Engineer: The target is an Fe/B12 periplasmic-binding domain-containing protein from Actinomycetes: MDEKIAYGRQLIDDAKQRSSQVSEAERKRALIIFNYSNGTARVAGDTPFFGYYWLQTANAKNAAEGTSQGLAPVNAEQILAWDPDAVLIGGAGQANLTVDQVLNNSAEGLDLSGLRAVKDKQVYSNELGMWSWFIPNPDAPLVANWLGKTLYPDEFSDVDLVKQVKEYYKKIYNFDLSDDQAQDILRGSTS

The starting minibinder is: MTKEEKLEEMQEMIDIAQAKMLKYHAEQIKKNGDPEKAKAVQKKFQTKLMLSSPAYKKLVGLDDE

The two are predicted to dock like this:
């Protein structure tokens, strides 16, 4: 148990170190959408909470400027005004929102087609953490690396996420993922 | 509390959750021999953990202040 915890902590620290190389001018403004329902998105606010932790770990700016709630309820107009560089969606089962719904404007009441992130296809999710990558979860060390690779592919160019997920699952869970299984986890539910 | 202190507190929460969830997940794989069943049980565990936490309830707007 202690060895597995230390291994996981090292993976987080390595991801933080890589992300720290990104200069202030290059830091991405990211929006984390926790969930969506009936015209209201709950986004990670700019205050110490799990969204703040993840964005600090990834050396990213929070696009949700001026929010003081850990999860701030907002509409599409507010999200359009923030105009993030990237949109990160919580696990599809929890989020009630998929990457494809955002990219194709098929979630009623949430027309984000005007976002640069949508036009540039900078909308992401994953199924790390088995249910939710956003809250405390057993795959958190992989989430840290997924965030870094997603936002800063050049700084993470030597990181092979598929290999890393497979090694983590073997070491931590003694389970042999196939390449396809690891890719599905990292890609997340798209539809 | 400083932003740095808050980040360390959140790292500690992740370490604790990881330790508990890793052990529980490994036990379910041994018991069931099926990682997909272990994932389903893990989802129920995470849901129960979240709903039993006043701090989490407050954060997601489920608190009854």
């Amino acid at each position: 148990m202690d060895e597995k915890i230390a291994y996981g902590r090292q993976l987080i620290d390595d991801a933080k170190q890589r992300s720290s190389q990104v200069s202030e001018a290059e830091r991405k403004r990211a929006l984390i959408i926790f969930n969506y329902s009936n015209g209201t998105a709950r986004v990670a606010g700019d205050t110490p909470f799990f969204g703040y932790y993840w964005l600090q770990t990834a050396n990213a700016k929070n696009a949700a400027e001026g929010t003081s709630q850990g999860l701030a309820p907002v509409n599409a107009e507010q999200i359009l005004a923030w105009d993030p560089d990237a949109v990160l969606i919580g696990g599809a089962g929890q989020a009630n929102l998929t990457v494809d719904q955002v990219l194709n404007n098929s979630a009623e009441g949430l027309d984000l087609s005007g976002l640069r992130a949508v036009k540039d296809k900078q909308v992401y999710s994953n199924e790390l953490g088995m249910w939710s990558w956003f809250i405390p979860n057993p795959d958190a060390p992989l989430v840290a690396n997924w965030l870094g690779k997603t936002l800063y592919p050049d700084e993470f160019s030597d990181v092979d996420l598929v290999k890393q997920v497979k090694e983590y699952y073997k070491k931590i869970y003694n389970f042999d993922l196939s390449d396809d299984q690891a890719q599905d986890i990292l890609r997340g539910s798209t539809s | 509390m400083t932003k740095e202190e808050k980040l360390e507190e959140m790292q500690e929460m992740i370490d604790i959750a990881q330790a508990k969830m890793l052990k529980y997940h490994a036990e379910q794989i041994k018991k069931n021999g099926d990682p997909e069943k272990a994932k389903a049980v893990q989802k129920k565990f995470q849901t129960k953990l979240m709903l039993s936490s006043p701090a989490y309830k407050k954060l997601v707007g489920l608190d009854d202040e």

Analyst: Every structure here, and every gain, loss or tie, is computed rather than measured.

Engineer: What happens to affinity with tryptophan in place of the binder's Gln11 and phenylalanine in place of Gln42?

Analyst: Predicted affinity falls. Neither design settles into a reliable pose, so contacts cannot explain why. The starting design remains the reference.

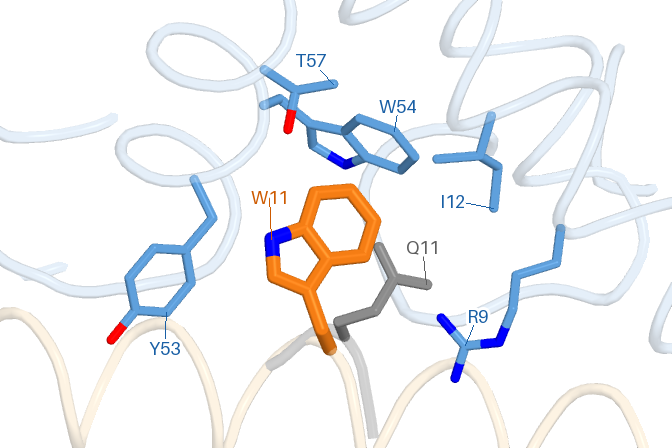
Tryptophan in place of Gln11 near target Arg9 and Tyr53, with the old side chain gray, the new orange and target residues blue. The close-ups each come from a single predicted structure, whose polar contacts are dashed; only those that persist from model to model count as bonds in the text.

Engineer: Does the binder retain less affinity with isoleucine in place of Leu7?

Analyst: No, it is predicted to retain about the same. Its placement is still uncertain, and Leu7 stays.

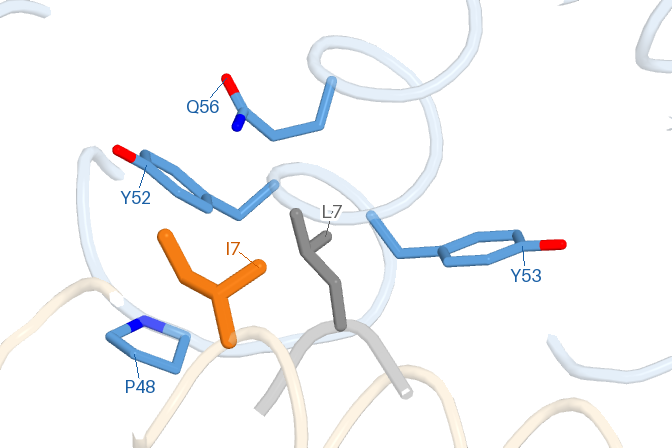
Isoleucine in place of Leu7, with target Tyr52, Tyr53 and Gln56.

Engineer: How would leucine in place of Ile29 and asparagine in place of Gln42 change engagement?

Analyst: They strengthen modelled engagement, and a credible pose appears. Leu29, in the first helix, rests against the target's aromatic Tyr169, Tyr173 and Phe175. Asn42, in the second, meets target Met130. Both enter the reference, with the credit undivided.

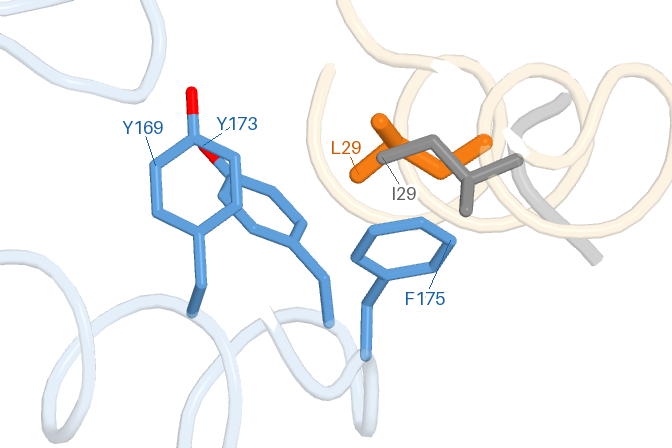
Leucine in place of Ile29 beside target Tyr169, Tyr173 and Phe175, with the old binder overlaid on the new pose.

Engineer: Might phenylalanine in place of Leu29 and leucine in place of Lys30 make binding poorer?

Analyst: Yes, much poorer binding is expected, and the pose becomes unreliable. A ring may crowd the aromatic patch that leucine fits, though losing Lys30, which grazes target Phe175, could also matter. Neither edit is kept.

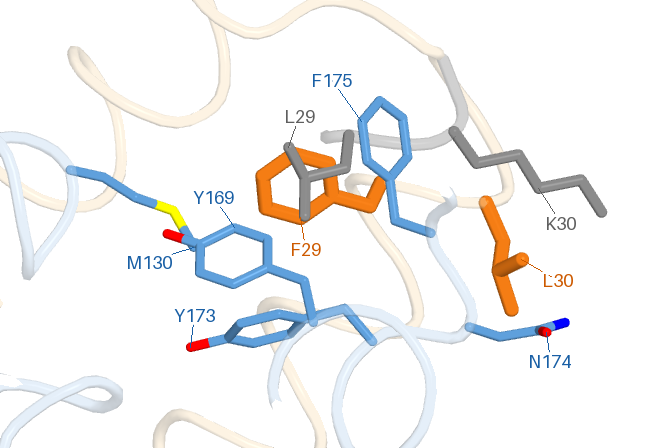
Phenylalanine in place of Leu29 and leucine in place of Lys30, with target Tyr173 and Phe175.

Engineer: What do glutamate in place of Gln18 and isoleucine in place of Leu29 do to affinity?

Analyst: Predicted affinity holds steady. Gln18 hydrogen-bonds to the target's Tyr168 and Pro138 backbone, whereas Glu18 bonds to the Asn137 backbone, perhaps compensating. Ile29 keeps target Tyr173 and Phe175 but misses Tyr169. The reference stands.

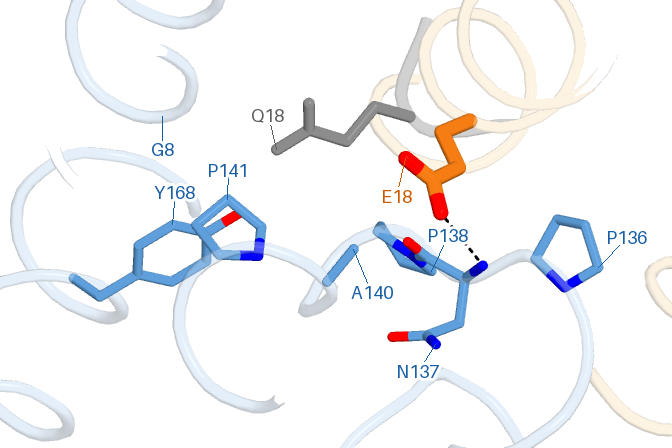
Glutamate in place of Gln18, with target Asn137, Pro138 and Tyr168.

Engineer: Is less affinity retained with phenylalanine in place of Leu29 and glutamine in place of Asn42?

Analyst: Yes, less is predicted. With no dependable pose, the contacts with the target's aromatic patch and Met130 are in doubt. Phe29 is again suspect but never appears alone. Both edits are dropped.

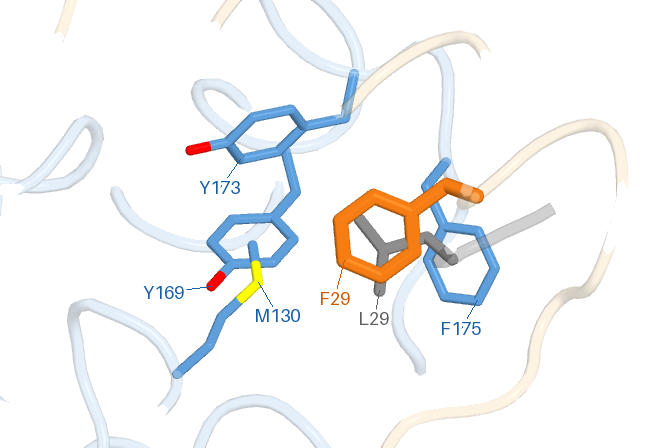
Phenylalanine in place of Leu29, with target Tyr169, Tyr173 and Phe175.

Engineer: How does engagement respond to tyrosine in place of Lys6 and valine in place of Leu22?

Analyst: It strengthens in the prediction. Lys6 touches only target Pro48; Tyr6 adds Phe49 and Tyr52 and hydrogen-bonds to the backbone of Phe49 and Phe50. The smaller Val22 keeps target Ile172 and Tyr173 but releases Lys4 and Pro138. Tyrosine's ring and hydroxyl plausibly help, though the edits come together. Both carry forward.

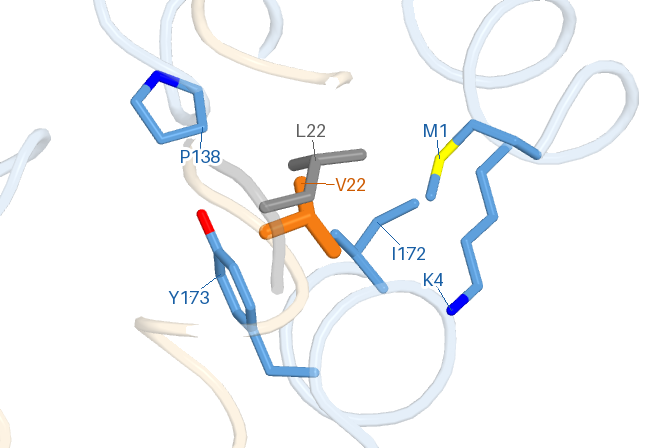
Valine in place of Leu22, with target Ile172 and Tyr173.

Engineer: Should we expect poorer binding with lysine in place of Asp15 and proline in place of Gly33?

Analyst: Yes, poorer binding is expected. Asp15's salt bridge to target Arg9 disappears, and lysine may repel that arginine. In the binder's loop, Pro33 touches target Phe175, but Gly33's backbone hydrogen bond to target Gln181 is gone. The pose shifts, and neither edit stays.

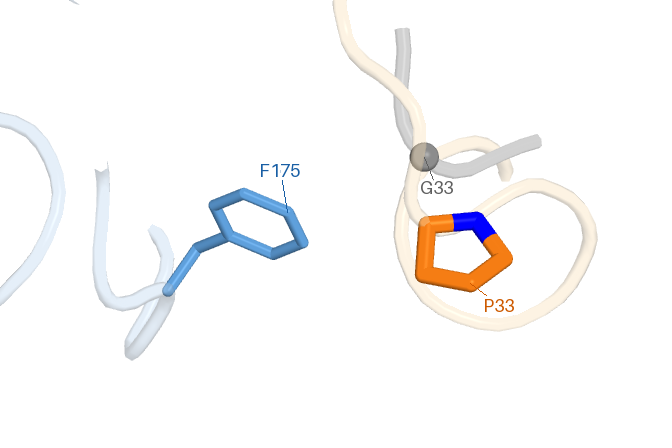
Proline in place of Gly33, with target Phe175.

Engineer: What happens to affinity with tyrosine in place of Lys39, glutamine in place of Leu49 and phenylalanine in place of Tyr56?

Analyst: Computed affinity is about level. Tyr39 trades a salt bridge with target Glu127 for a bond to its backbone, Gln49 loosens contact with target Pro136, and either ring at 56 meets target Phe49. The reference is unchanged.

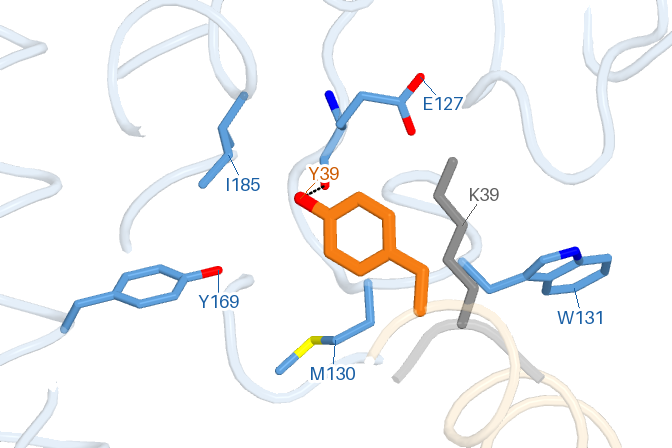
Tyrosine in place of Lys39, with target Glu127, Met130 and Trp131.

Engineer: Does methionine in place of Gln18 leave less affinity?

Analyst: No, the modelled binder holds more. Glutamine's hydrogen bonds go, but methionine nestles among the target's Lys4, Ile5, Pro138 and Ile172. This largely nonpolar site seems to favor a flexible hydrophobic side chain over glutamine or glutamate. Met18 joins the reference.

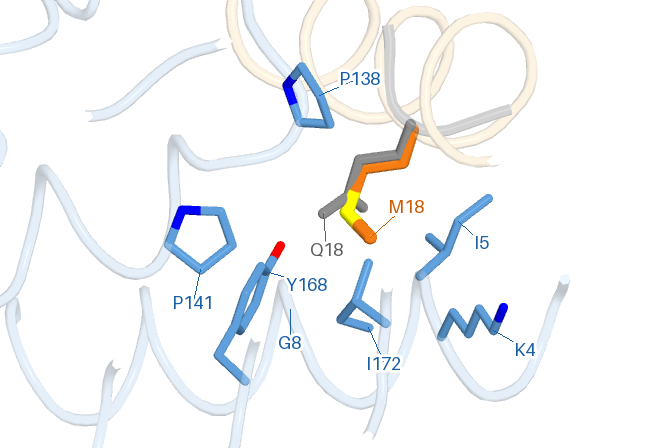
Methionine in place of Gln18, with target Lys4, Ile5, Pro138 and Ile172.

Engineer: How would lysine in place of His25, phenylalanine in place of Tyr56 and leucine in place of Glu65 alter engagement?

Analyst: Predicted engagement strengthens. Lys25 keeps histidine's packing on target Met130 and Tyr173, adding a salt bridge to Asp139 and hydrogen bonds to Tyr169 and the Gly129 backbone. The third-helix ring at 56 moves from target Phe50 to Pro136. Leu65 brushes target Phe34 and Ile135, where glutamate has no lasting contact. All three are kept.

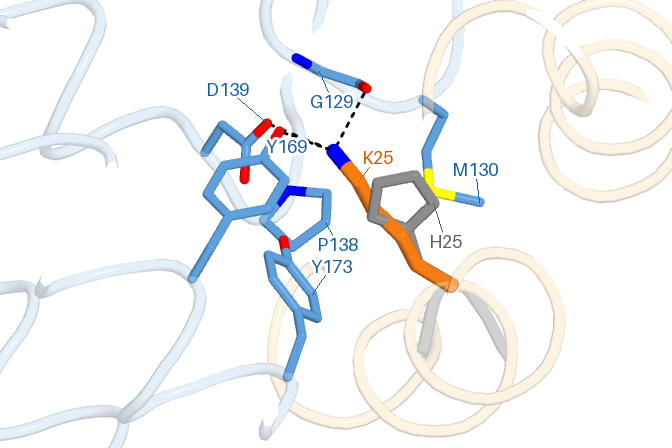
Lysine in place of His25, with target Gly129, Asp139 and Tyr169.

Engineer: Might the binder bind more poorly with lysine in place of Tyr6 and histidine in place of Lys25?

Analyst: Yes, that is the prediction. Position 6 retains only target Pro48, and position 25 loses its salt bridge and hydrogen bonds. Either loss could be responsible, and the reference holds.

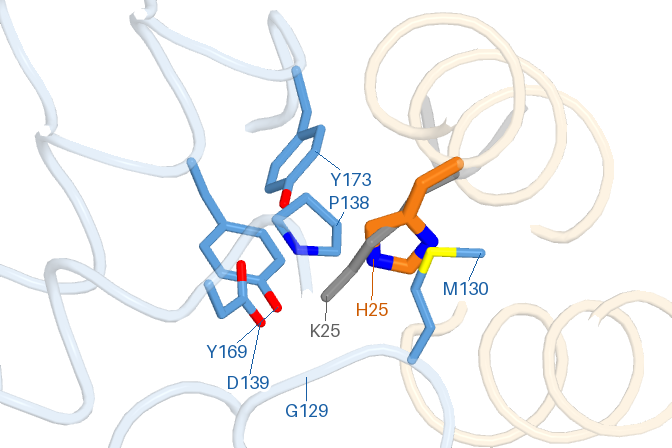
Histidine in place of Lys25, with target Met130, Asp139 and Tyr173.

Engineer: And what happens to affinity with only histidine in place of Lys25?

Analyst: Predicted affinity falls, which isolates lysine's contribution. Histidine still lies against target Met130 and Tyr173, but is shorter and mostly uncharged, probably why it misses Asp139. Lys25 stays.

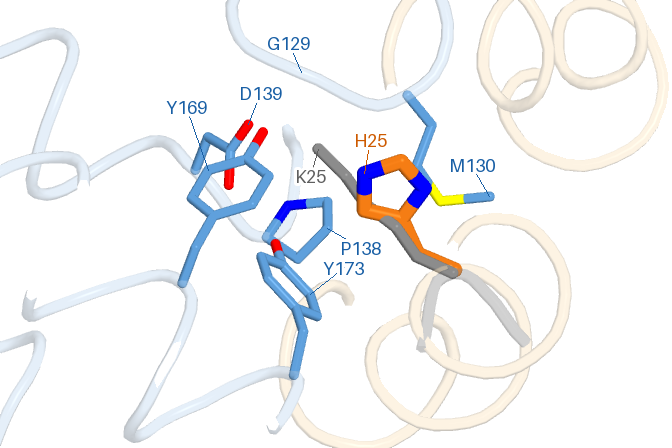
Histidine in place of Lys25, with target Gly129, Asp139 and Tyr169.

Engineer: Does the binder keep less affinity with alanine in place of Leu7 and leucine in place of Gln46?

Analyst: Yes, it keeps less in the model. Leu7 covers target Tyr52, Tyr53 and Gln56, while alanine just reaches Tyr53. Leu46 still packs against target Trp131 and Ile135 but cannot make glutamine's hydrogen bonds to Trp131 and the Pro136 backbone. Both edits are set aside.

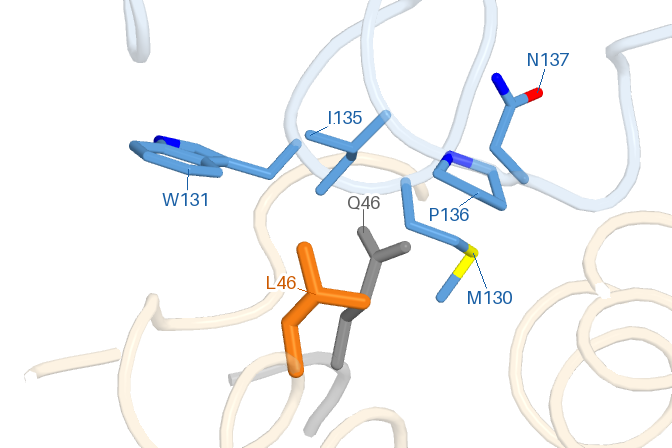
Leucine in place of Gln46, with target Trp131, Ile135 and Pro136.

Engineer: How would threonine in place of Ile14, leucine in place of Ala19 and glutamine in place of Lys25 affect engagement?

Analyst: They sharply weaken predicted engagement. Thr14 loses target Tyr53, and neutral Gln25 loses lysine's salt bridge and hydrogen bonds. Leu19 packs more closely on target Met1 and adds Ile5, apparently too little to compensate. The reference stands.

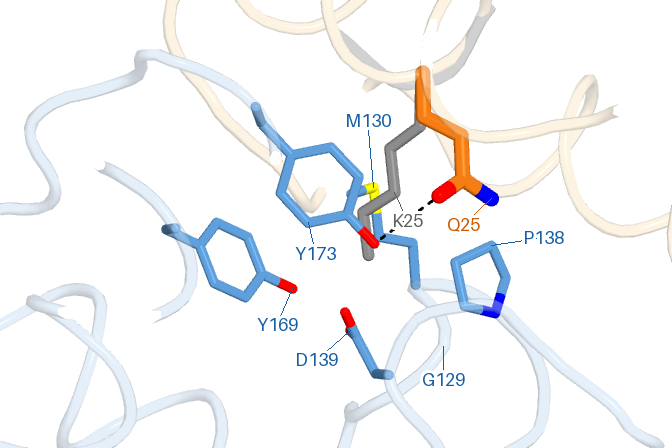
Glutamine in place of Lys25, with target Met130, Asp139 and Tyr173.

Engineer: Which design comes out best overall?

Analyst: The one from round eleven, predicted to bind far better than the start, with a confident interface: MTKEEYLEEMQEMIDIAMAKMVKYKAEQLKKNGDPEKAKAVNKKFQTKLMLSSPAFKKLVGLDDL

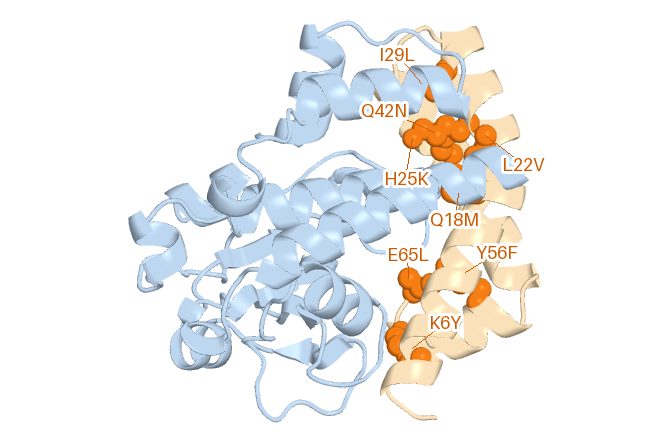
The final complex, with the target pale blue, the binder pale orange and side chains differing from the start as orange spheres.

Engineer: What does this target want from a binder?

Analyst: The predictions favor a long first helix with hydrophobic contacts and well-placed charges. Single edits support binder Met18 against target Ile5 and Pro138, and Lys25 reaching target Asp139.

Combined edits suggest the rest. Binder Tyr6, Leu7 and Ile14 cover the target's Pro48 to Tyr53 stretch, aliphatic Leu29 suits its aromatic patch, and Asp15 pairs with its Arg9. On the second helix, polar Asn42 and Gln46 hydrogen-bond to the target loop around Met130 and Trp131.

The predictions argue against histidine or glutamine at 25 and, less certainly, phenylalanine at 29, lysine at 15, proline at 33, leucine at 46 and smaller side chains at 7 and 14.